Varying a nanobody against a response regulator domain

The surface this nanobody covers is mostly helical, with leucine, isoleucine and methionine side chains lying beside a cluster of glutamates. It belongs to a response regulatory domain-containing protein from Hyphomicrobiales. All structures and binding effects described here are computed, and none has been measured.

Target sequence: MIARRVLILEDSLIIAMEAEEILHEIGVDTVEIASNLEQAIAAINADRYDFALLDVNLGEAMSFGFARLLMERGIPFGFVSGYSNTQDFPPDMQDVPLLVKPFDEMAMQHFLGKLFDDK

Starting nanobody sequence: QVQLVETGGGLVQPGGSLRLSCTASGFTFSKRFMNWVRQAPGKGLEWLSRIDQNGSSTKYADSVKGRFTISRDNAKNTLYLQMNSLQPDDTAVYFCARLSLGSDSDSRGGFSWGQGTQVTVSS

Structure prediction before any mutation:
């Protein structure tokens, strides 16, 4: 695993901090947490990221619009969700790797393996 | 078994300072992120700050940024919170906390914390 800087977009501080600590255990150097879309946009304008984790539901908004911005900028990403079903995702996002809540280090490692696989 | 013991609370006048300590045992302290949280009378739990394994990365809630400083001494298994410019609104029980990661099946997604230490800011 060679990811050095990661963005987490997640409105639940506890879940974001769980992901942050697990990513550090796996070997990620820097993790930035954005709790809303405004913070996430500011983060990708201020720094470069090797990948991002996007909670699907941010309370008042969904993260799919931000996911499109990441696609435009060539930043790899995956989704985090309480459900494993992606049938209601936009068609071009239904194959984006998904990390189902609750997760642990093993689940995160498996998810990262899929994120960086060529298929 | 995980133990977190907070000390250093007390009564202080507005504008004063306190340093809280938390001694950890029952887990590998130097491999875990650590947190401070507080609970004011009649209110919910408020996250204040977190520190990574070696102290190179810290984060603060806006309500305490610039006034509180989190630090750790891994050789002593101890977490610290330096609190400056204390105000009456800082009155609360303060807890040292560790996230319950995936190996703790009955606390998933939550904190493990000690009994806390009372801080009272009053003239």
């Amino acid at each position: 695993m060679i990811a050095r800087r990661v963005l987490i977009l997640e409105d639940s501080l506890i879940i974001a901090m769980e992901a942050e600590e697990i990513l550090h255990e796996i070997g990620v150097d820097t993790v930035e947490i954005a709790s809303n879309l405004e913070q996430a946009i500011a983060a990708i304008n201020a720094d470069r990221y090797d990948f991002a984790l996007l909670d699907v539901n941010l309370g008042e908004a969904m993260s799919f619009g931000f996911a499109r911005l990441l696609m435009e900028r060539g930043i790899p990403f995956g989704f985090v969700s309480g459900y494993s079903n992606t049938q209601d995702f936009p068609p071009d996002m239904q194959d984006v790797p998904l990390l189902v809540k609750p997760f642990d280090e093993m689940a995160m490692q498996h998810f990262l393996g899929k994120l960086f696989d060529d298929k | 078994q995980v133990q977190l013991v907070e000390t250093g609370g007390g009564l202080v006048q507005p504008g004063g300072s306190l340093r809280l300590s938390c001694t950890a045992s029952g887990f590998t302290f130097s491999k875990r992120f650590m947190n401070w949280v507080r609970q004011a009378p009649g209110k919910g739990l408020e996250w204040l700050s977190r520190i990574d394994q070696n102290g190179s990365s810290t984060k603060y809630a806006d309500s305490v940024k610039g006034r509180f400083t989190i630090s750790r001494d891994n050789a002593k298994n101890t977490l610290y919170l330096q609190m400056n410019s204390l105000q009456p609104d800082d009155t609360a029980v303060y807890f040292c906390a560790r996230l319950s990661l995936g190996s703790d099946s009955d606390s998933r997604g939550g904190f493990s914390w000690g009994q806390g230490t009372q801080v009272t800011v009053s003239s």

Residues are numbered sequentially along each chain, without an antibody numbering scheme. At the start, binder Arg32 in CDR1 forms a salt bridge with target Glu21, and binder Arg50 in CDR2 forms one with target Glu20. Binder Phe33 rests against the same helix. Framework Trp47 covers target Leu13 and Met17, while Leu99, Leu101 and Phe111 of CDR3 lie along the target between Ile14 and Glu21. Each candidate carries mutations in the nanobody and is compared with the parent, meaning the best design so far.

The first candidate, R50N, is far less likely to bind, by the model. Binder Arg50 offers a long, positively charged side chain to target Glu20, whereas asparagine is short and neutral. The variant cannot be placed reliably on the target, so loss of that salt bridge is an inferred cause. The starting design remains the parent.

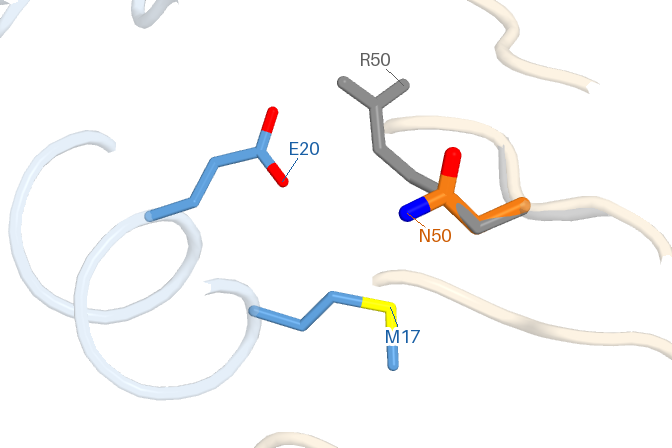
R50N is laid onto the parent's pose, with the old side chain gray, the new one orange, and target Met17 and Glu20 blue. Here and below, any dashes link polar atoms that lie close in one sampled model; a bond that most other predictions lack is treated as absent in the text.

R50N/G102L is also computed to be strongly unfavorable. The arginine that pairs with target Glu20 is again missing, and leucine replaces a CDR3 glycine that has no lasting contact. No dependable pose emerges. The added leucine does not rescue the asparagine variant, though its own effect is unknown.

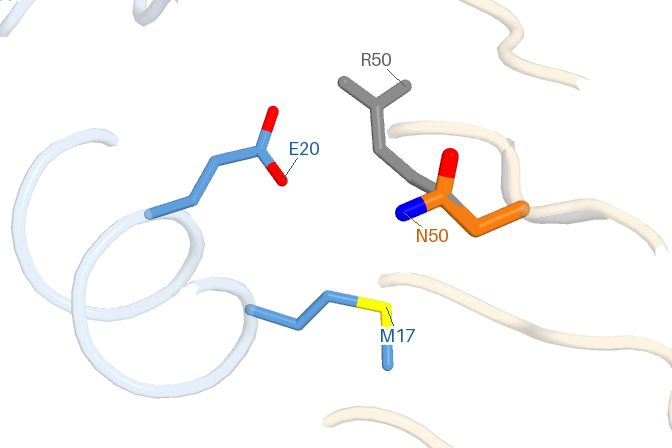
The R50N mutation of this pair is overlaid on the parent's pose beside target Met17 and Glu20.

With K59R/D104S, the model finds binding more likely. Lys59 in CDR2 only grazes target Ile33, but Arg59 packs against it, forms a salt bridge with target Glu20 and hydrogen bonds to the backbone of target Val31. Arginine's broad guanidinium group is well suited to serving several partners at once. Binder position 104 in CDR3 has no steady contact before or after, although nearby Gly102 gains a backbone hydrogen bond to target Glu18. Removing an aspartate near an acidic surface might also help, so the credit belongs to the pair. This candidate becomes the parent.

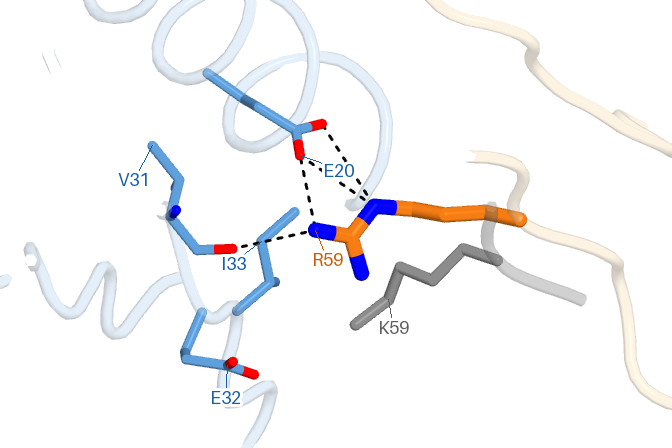
K59R is shown with target Glu20, Val31, Glu32 and Ile33.

R59K/G109F is computed to be unfavorable and is set aside. It removes the arginine that reaches target Glu20, Val31 and Ile33, and puts a bulky ring where CDR3 Gly109 skims target Ile14. Lost hydrogen bonding or new crowding could be responsible, but the pose is uncertain and the mutations cannot be separated.

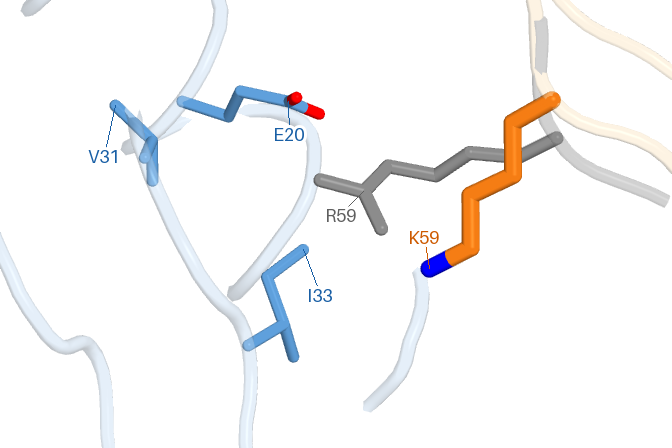
R59K appears beside target Glu20, Val31 and Ile33.

S107D leaves the modelled likelihood of binding about the same. Neither serine nor aspartate at this CDR3 position holds a contact with the target. The backbone hydrogen bond from binder Gly102 to target Glu18 disappears without an evident cost, and the parent is kept.

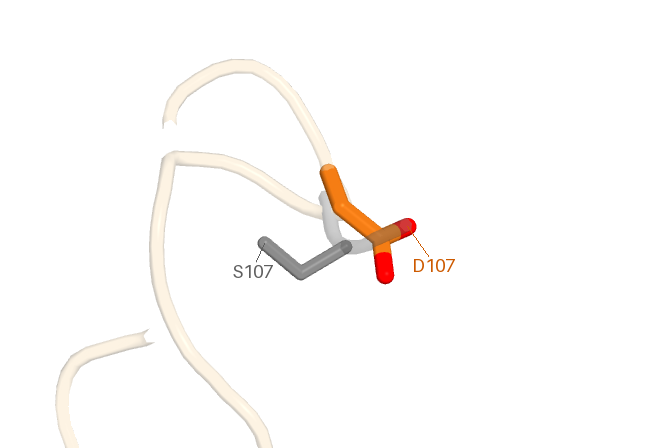
S107D is shown with no target residue close enough to draw.

The candidate F33K/S103Y is much less likely to bind, according to the model. In the parent, Phe33 of CDR1 lies against target Glu20, Glu21 and His24 and makes a backbone hydrogen bond to Glu21, while Ser103 of CDR3 just brushes target Pro102. The variant has no trustworthy pose. Lysine might seem a natural partner for glutamates, but it lacks a flat face to cover their carbon stems. That is a plausible cost, although the tyrosine may contribute.

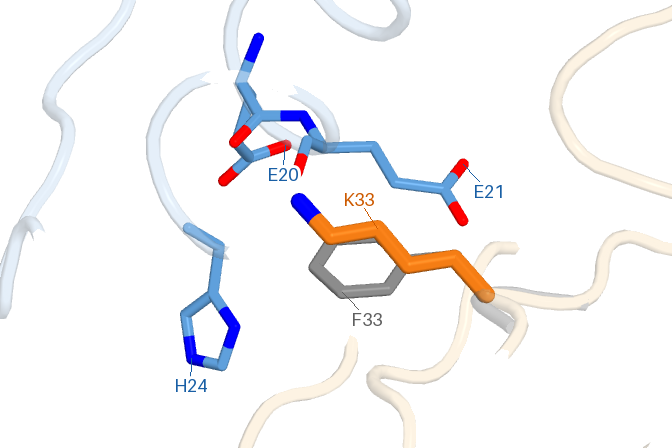
F33K is superimposed on the parent's pose near target Glu20, Glu21 and His24.

For K31H/S103F, the computed effect is unfavorable. Lys31 in CDR1 lightly touches target Glu21 and Glu25, and histidine keeps only the touch on Glu25. At binder position 103, a marginal contact with target Pro102 gives way to an equally marginal one with target Glu18. Such faint contacts do not explain the result, though losing a positive charge near glutamates may matter.

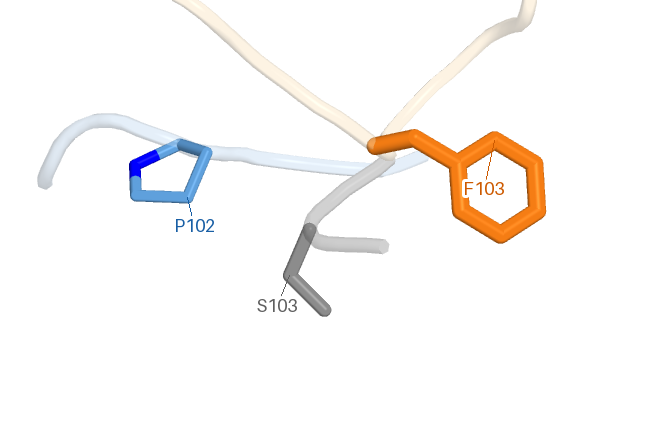
S103F is shown next to target Pro102.

F33L/S103P makes binding far less likely in the model, and no pose can be assigned with confidence. Leucine keeps binder position 33 hydrophobic but lacks the ring that lies on target Glu20, Glu21 and His24. Proline, meanwhile, restricts the CDR3 backbone. Either could do the damage, and neither is carried forward.

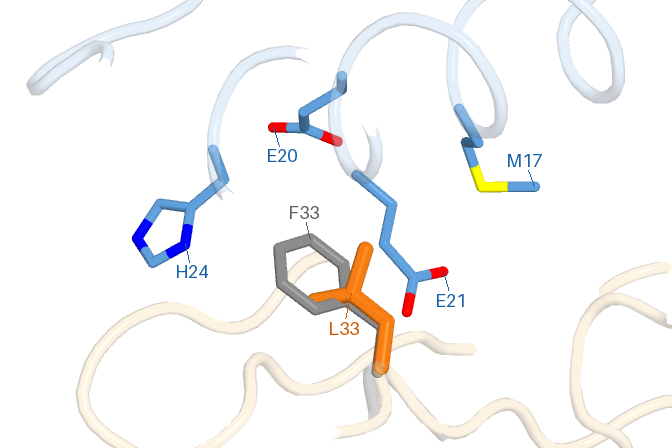
F33L is laid onto the parent's pose with target Met17, Glu20, Glu21 and His24.

S100E is computed to be favorable. This CDR3 residue hardly reaches target Glu18 as either serine or glutamate, and the new contacts arise farther along the loop. Binder Ser104 gains a hydrogen bond to target Glu18, and binder Asp106 gains a salt bridge with target Lys101. Charge alone would argue against adding a glutamate here, so the benefit is probably indirect, perhaps through a change in how the loop sits. S100E joins the parent.

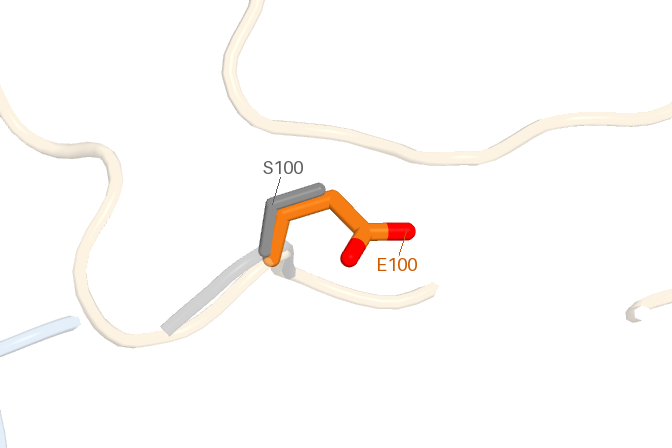
S100E appears alone, with no target residue near enough to be drawn.

F33M comes out as strongly unfavorable in the computation. Methionine still contacts target Glu20, Glu21 and His24 and retains the backbone hydrogen bond, while the salt bridge between binder Asp106 and target Lys101 is lost. The local contacts do not account for so large a drop. One inference is that a flexible chain can touch the same residues as a rigid aromatic ring without fitting them as well.

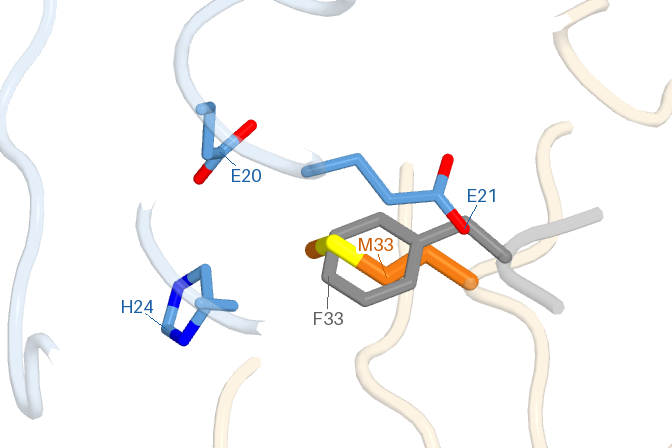
F33M is shown against target Glu20, Glu21 and His24.

With G102A, the nanobody is less likely to bind, by the model. Binder Gly102 makes a backbone hydrogen bond to target Glu18, whereas alanine has only glancing contacts with target Glu18, Pro102, Phe103 and Asp104. Elsewhere in CDR3, Leu101 leaves target Ile22, Ser104 loses its hydrogen bond to target Glu18, and Asp106 loses its bridge to target Lys101. These widespread losses from an added methyl group suggest that the loop relies on glycine's small size or backbone freedom.

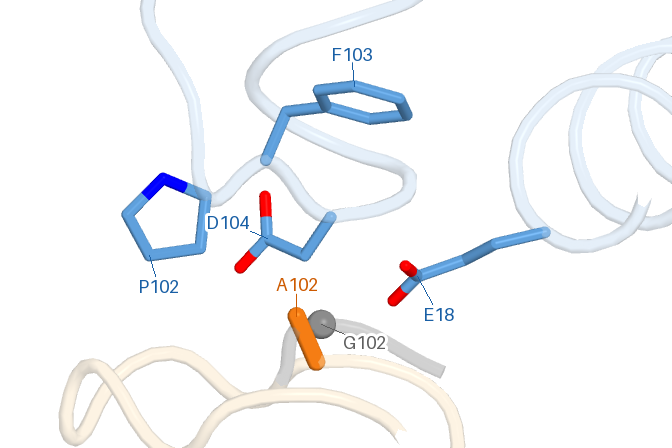
G102A is drawn among target Glu18, Pro102, Phe103 and Asp104.

F33A is computed to be highly unfavorable, with no reliable placement on the target. Alanine removes the ring that covers target Glu20, Glu21 and His24. Like the methionine variant, it isolates binder position 33, and together they suggest that neither a small nor a flexible hydrophobic side chain can stand in for phenylalanine.

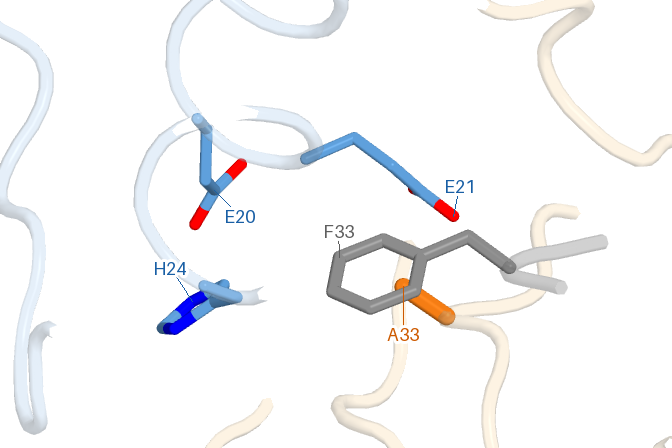
F33A appears with target Glu20, Glu21 and His24.

R108F raises the modelled likelihood of binding. Arg108 in CDR3 has no settled partner, but phenylalanine packs against target Ile14, which binder Phe111 also covers. Binder Ser104 now rests on target Lys101 and Pro102 and hydrogen bonds to the backbone of target Phe103. Its earlier hydrogen bond to target Glu18 is lost, as is the bridge from binder Asp106 to target Lys101. Burying more nonpolar surface, together with the new loop contacts, appears to outweigh those losses. This candidate is the new parent.

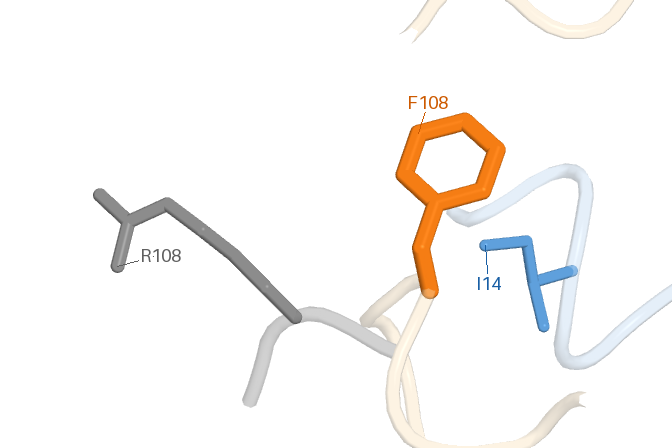
R108F is shown at target Ile14, with the earlier binder laid onto the new pose.

By the model, R32I is far less likely to bind. Binder Arg32 forms a salt bridge with target Glu21, and isoleucine finds no stable contact in its place. The nanobody shifts on the target, and binder Ser104 comes away from target Lys101. The charge pair thus seems to help set the position of the whole binder, and the arginine stays.

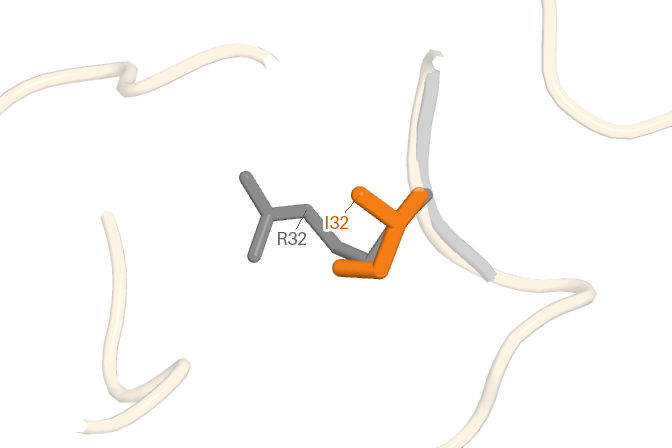
R32I is shown with the earlier binder laid onto the new pose and no target residue in drawing range.

K31R is computed to be roughly neutral and is not adopted. Lysine and arginine at this CDR1 position both sit at the fringe of target Glu21 and Glu25. The swap preserves the charge and adds no firm contact, which is consistent with the lack of change.

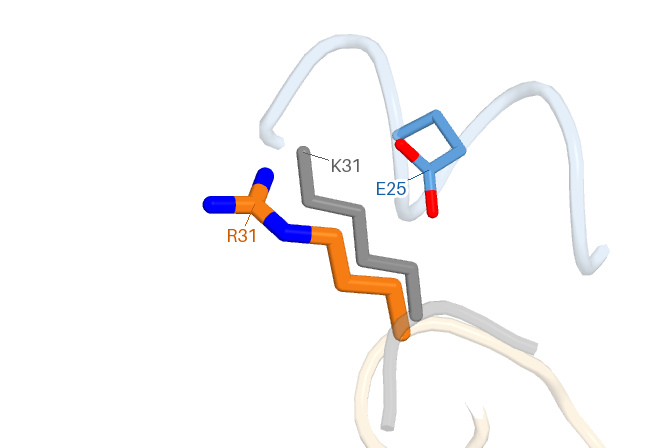
K31R is drawn beside target Glu25.

The Q53R candidate is about as likely to bind as the parent, by the model. Gln53 in CDR2 scarcely meets target Glu25, whereas arginine forms a salt bridge with it and a hydrogen bond to the backbone of target His24. At the rim of an interface, such bonds may only repay the cost of displacing water and ordering a long side chain. The parent keeps its glutamine.

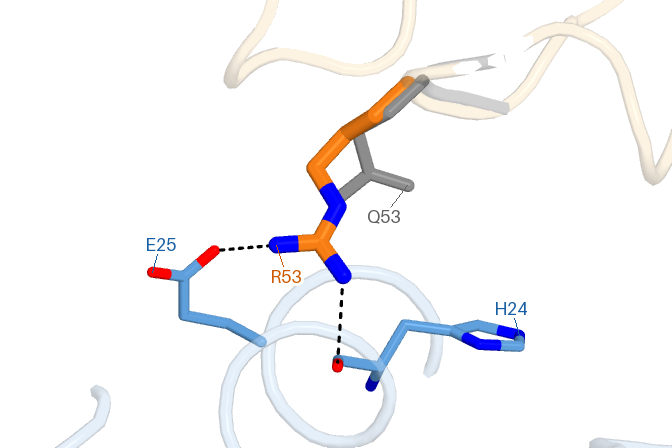
Q53R is shown with target His24 and Glu25.

L101R/S107D is computed to be unfavorable. Binder Leu101 nestles against target Glu18, Glu21 and Ile22. Arginine keeps the packing on Glu21 and Ile22 and adds salt bridges to target Glu21 and Glu25, but no longer packs against Glu18. Binder position 107 only skims target Ile14 in either form. Since S107D alone is neutral in an earlier parent, L101R is the likelier cause, though it is not isolated here. Leucine's compact fit may be worth more than the added charge pairs.

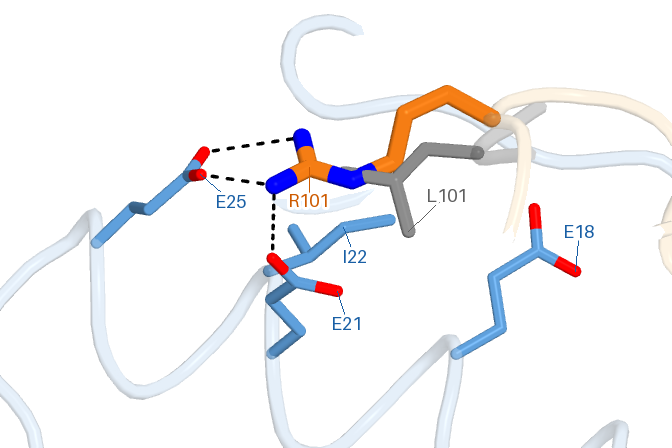
L101R appears among target Glu18, Glu21, Ile22 and Glu25.

The best design overall carries K59R/S100E/D104S/R108F. It is far more likely to bind than the starting nanobody, by the model, and its interface is predicted with confidence.

Final nanobody sequence: QVQLVETGGGLVQPGGSLRLSCTASGFTFSKRFMNWVRQAPGKGLEWLSRIDQNGSSTRYADSVKGRFTISRDNAKNTLYLQMNSLQPDDTAVYFCARLELGSSSDSFGGFSWGQGTQVTVSS

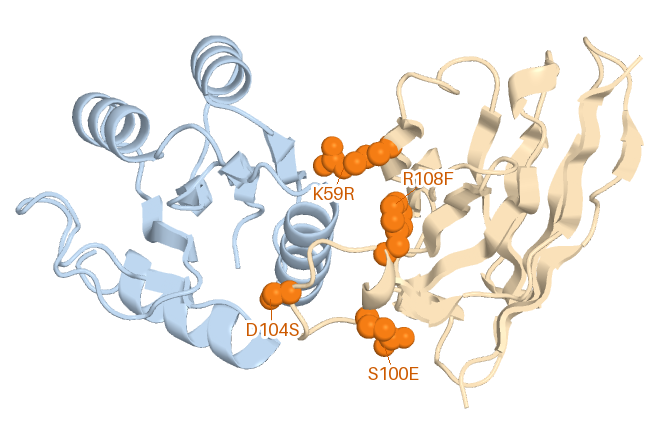
The whole final complex has the target in pale blue, the binder in pale orange, and the side chains that differ from the start as orange spheres.

Against this target, the predictions favor arginines at binder positions 32, 50 and 59, with Arg32 facing target Glu21 and the others converging on target Glu20. Alongside them, they favor phenylalanine at binder position 33, lying across those glutamates and target His24. The rest of the helix suits hydrophobic side chains: binder Trp47 over target Leu13 and Met17, binder Leu99 and Leu101 along the stretch from target Met17 to Ile22, and binder Phe108 and Phe111 on target Ile14. In CDR3, the preferred loop has glutamate at 100, glycine at 102 and serine at 104, and its backbone hydrogen bonds to target Glu18.

The predictions argue against removing the central arginines, replacing the ring of binder Phe33 or enlarging binder Gly102. They also give no reason to add arginine wherever a glutamate is near. It brings no computed gain at binder positions 31 and 53, and the candidate carrying it at 101 fares worse despite new salt bridges.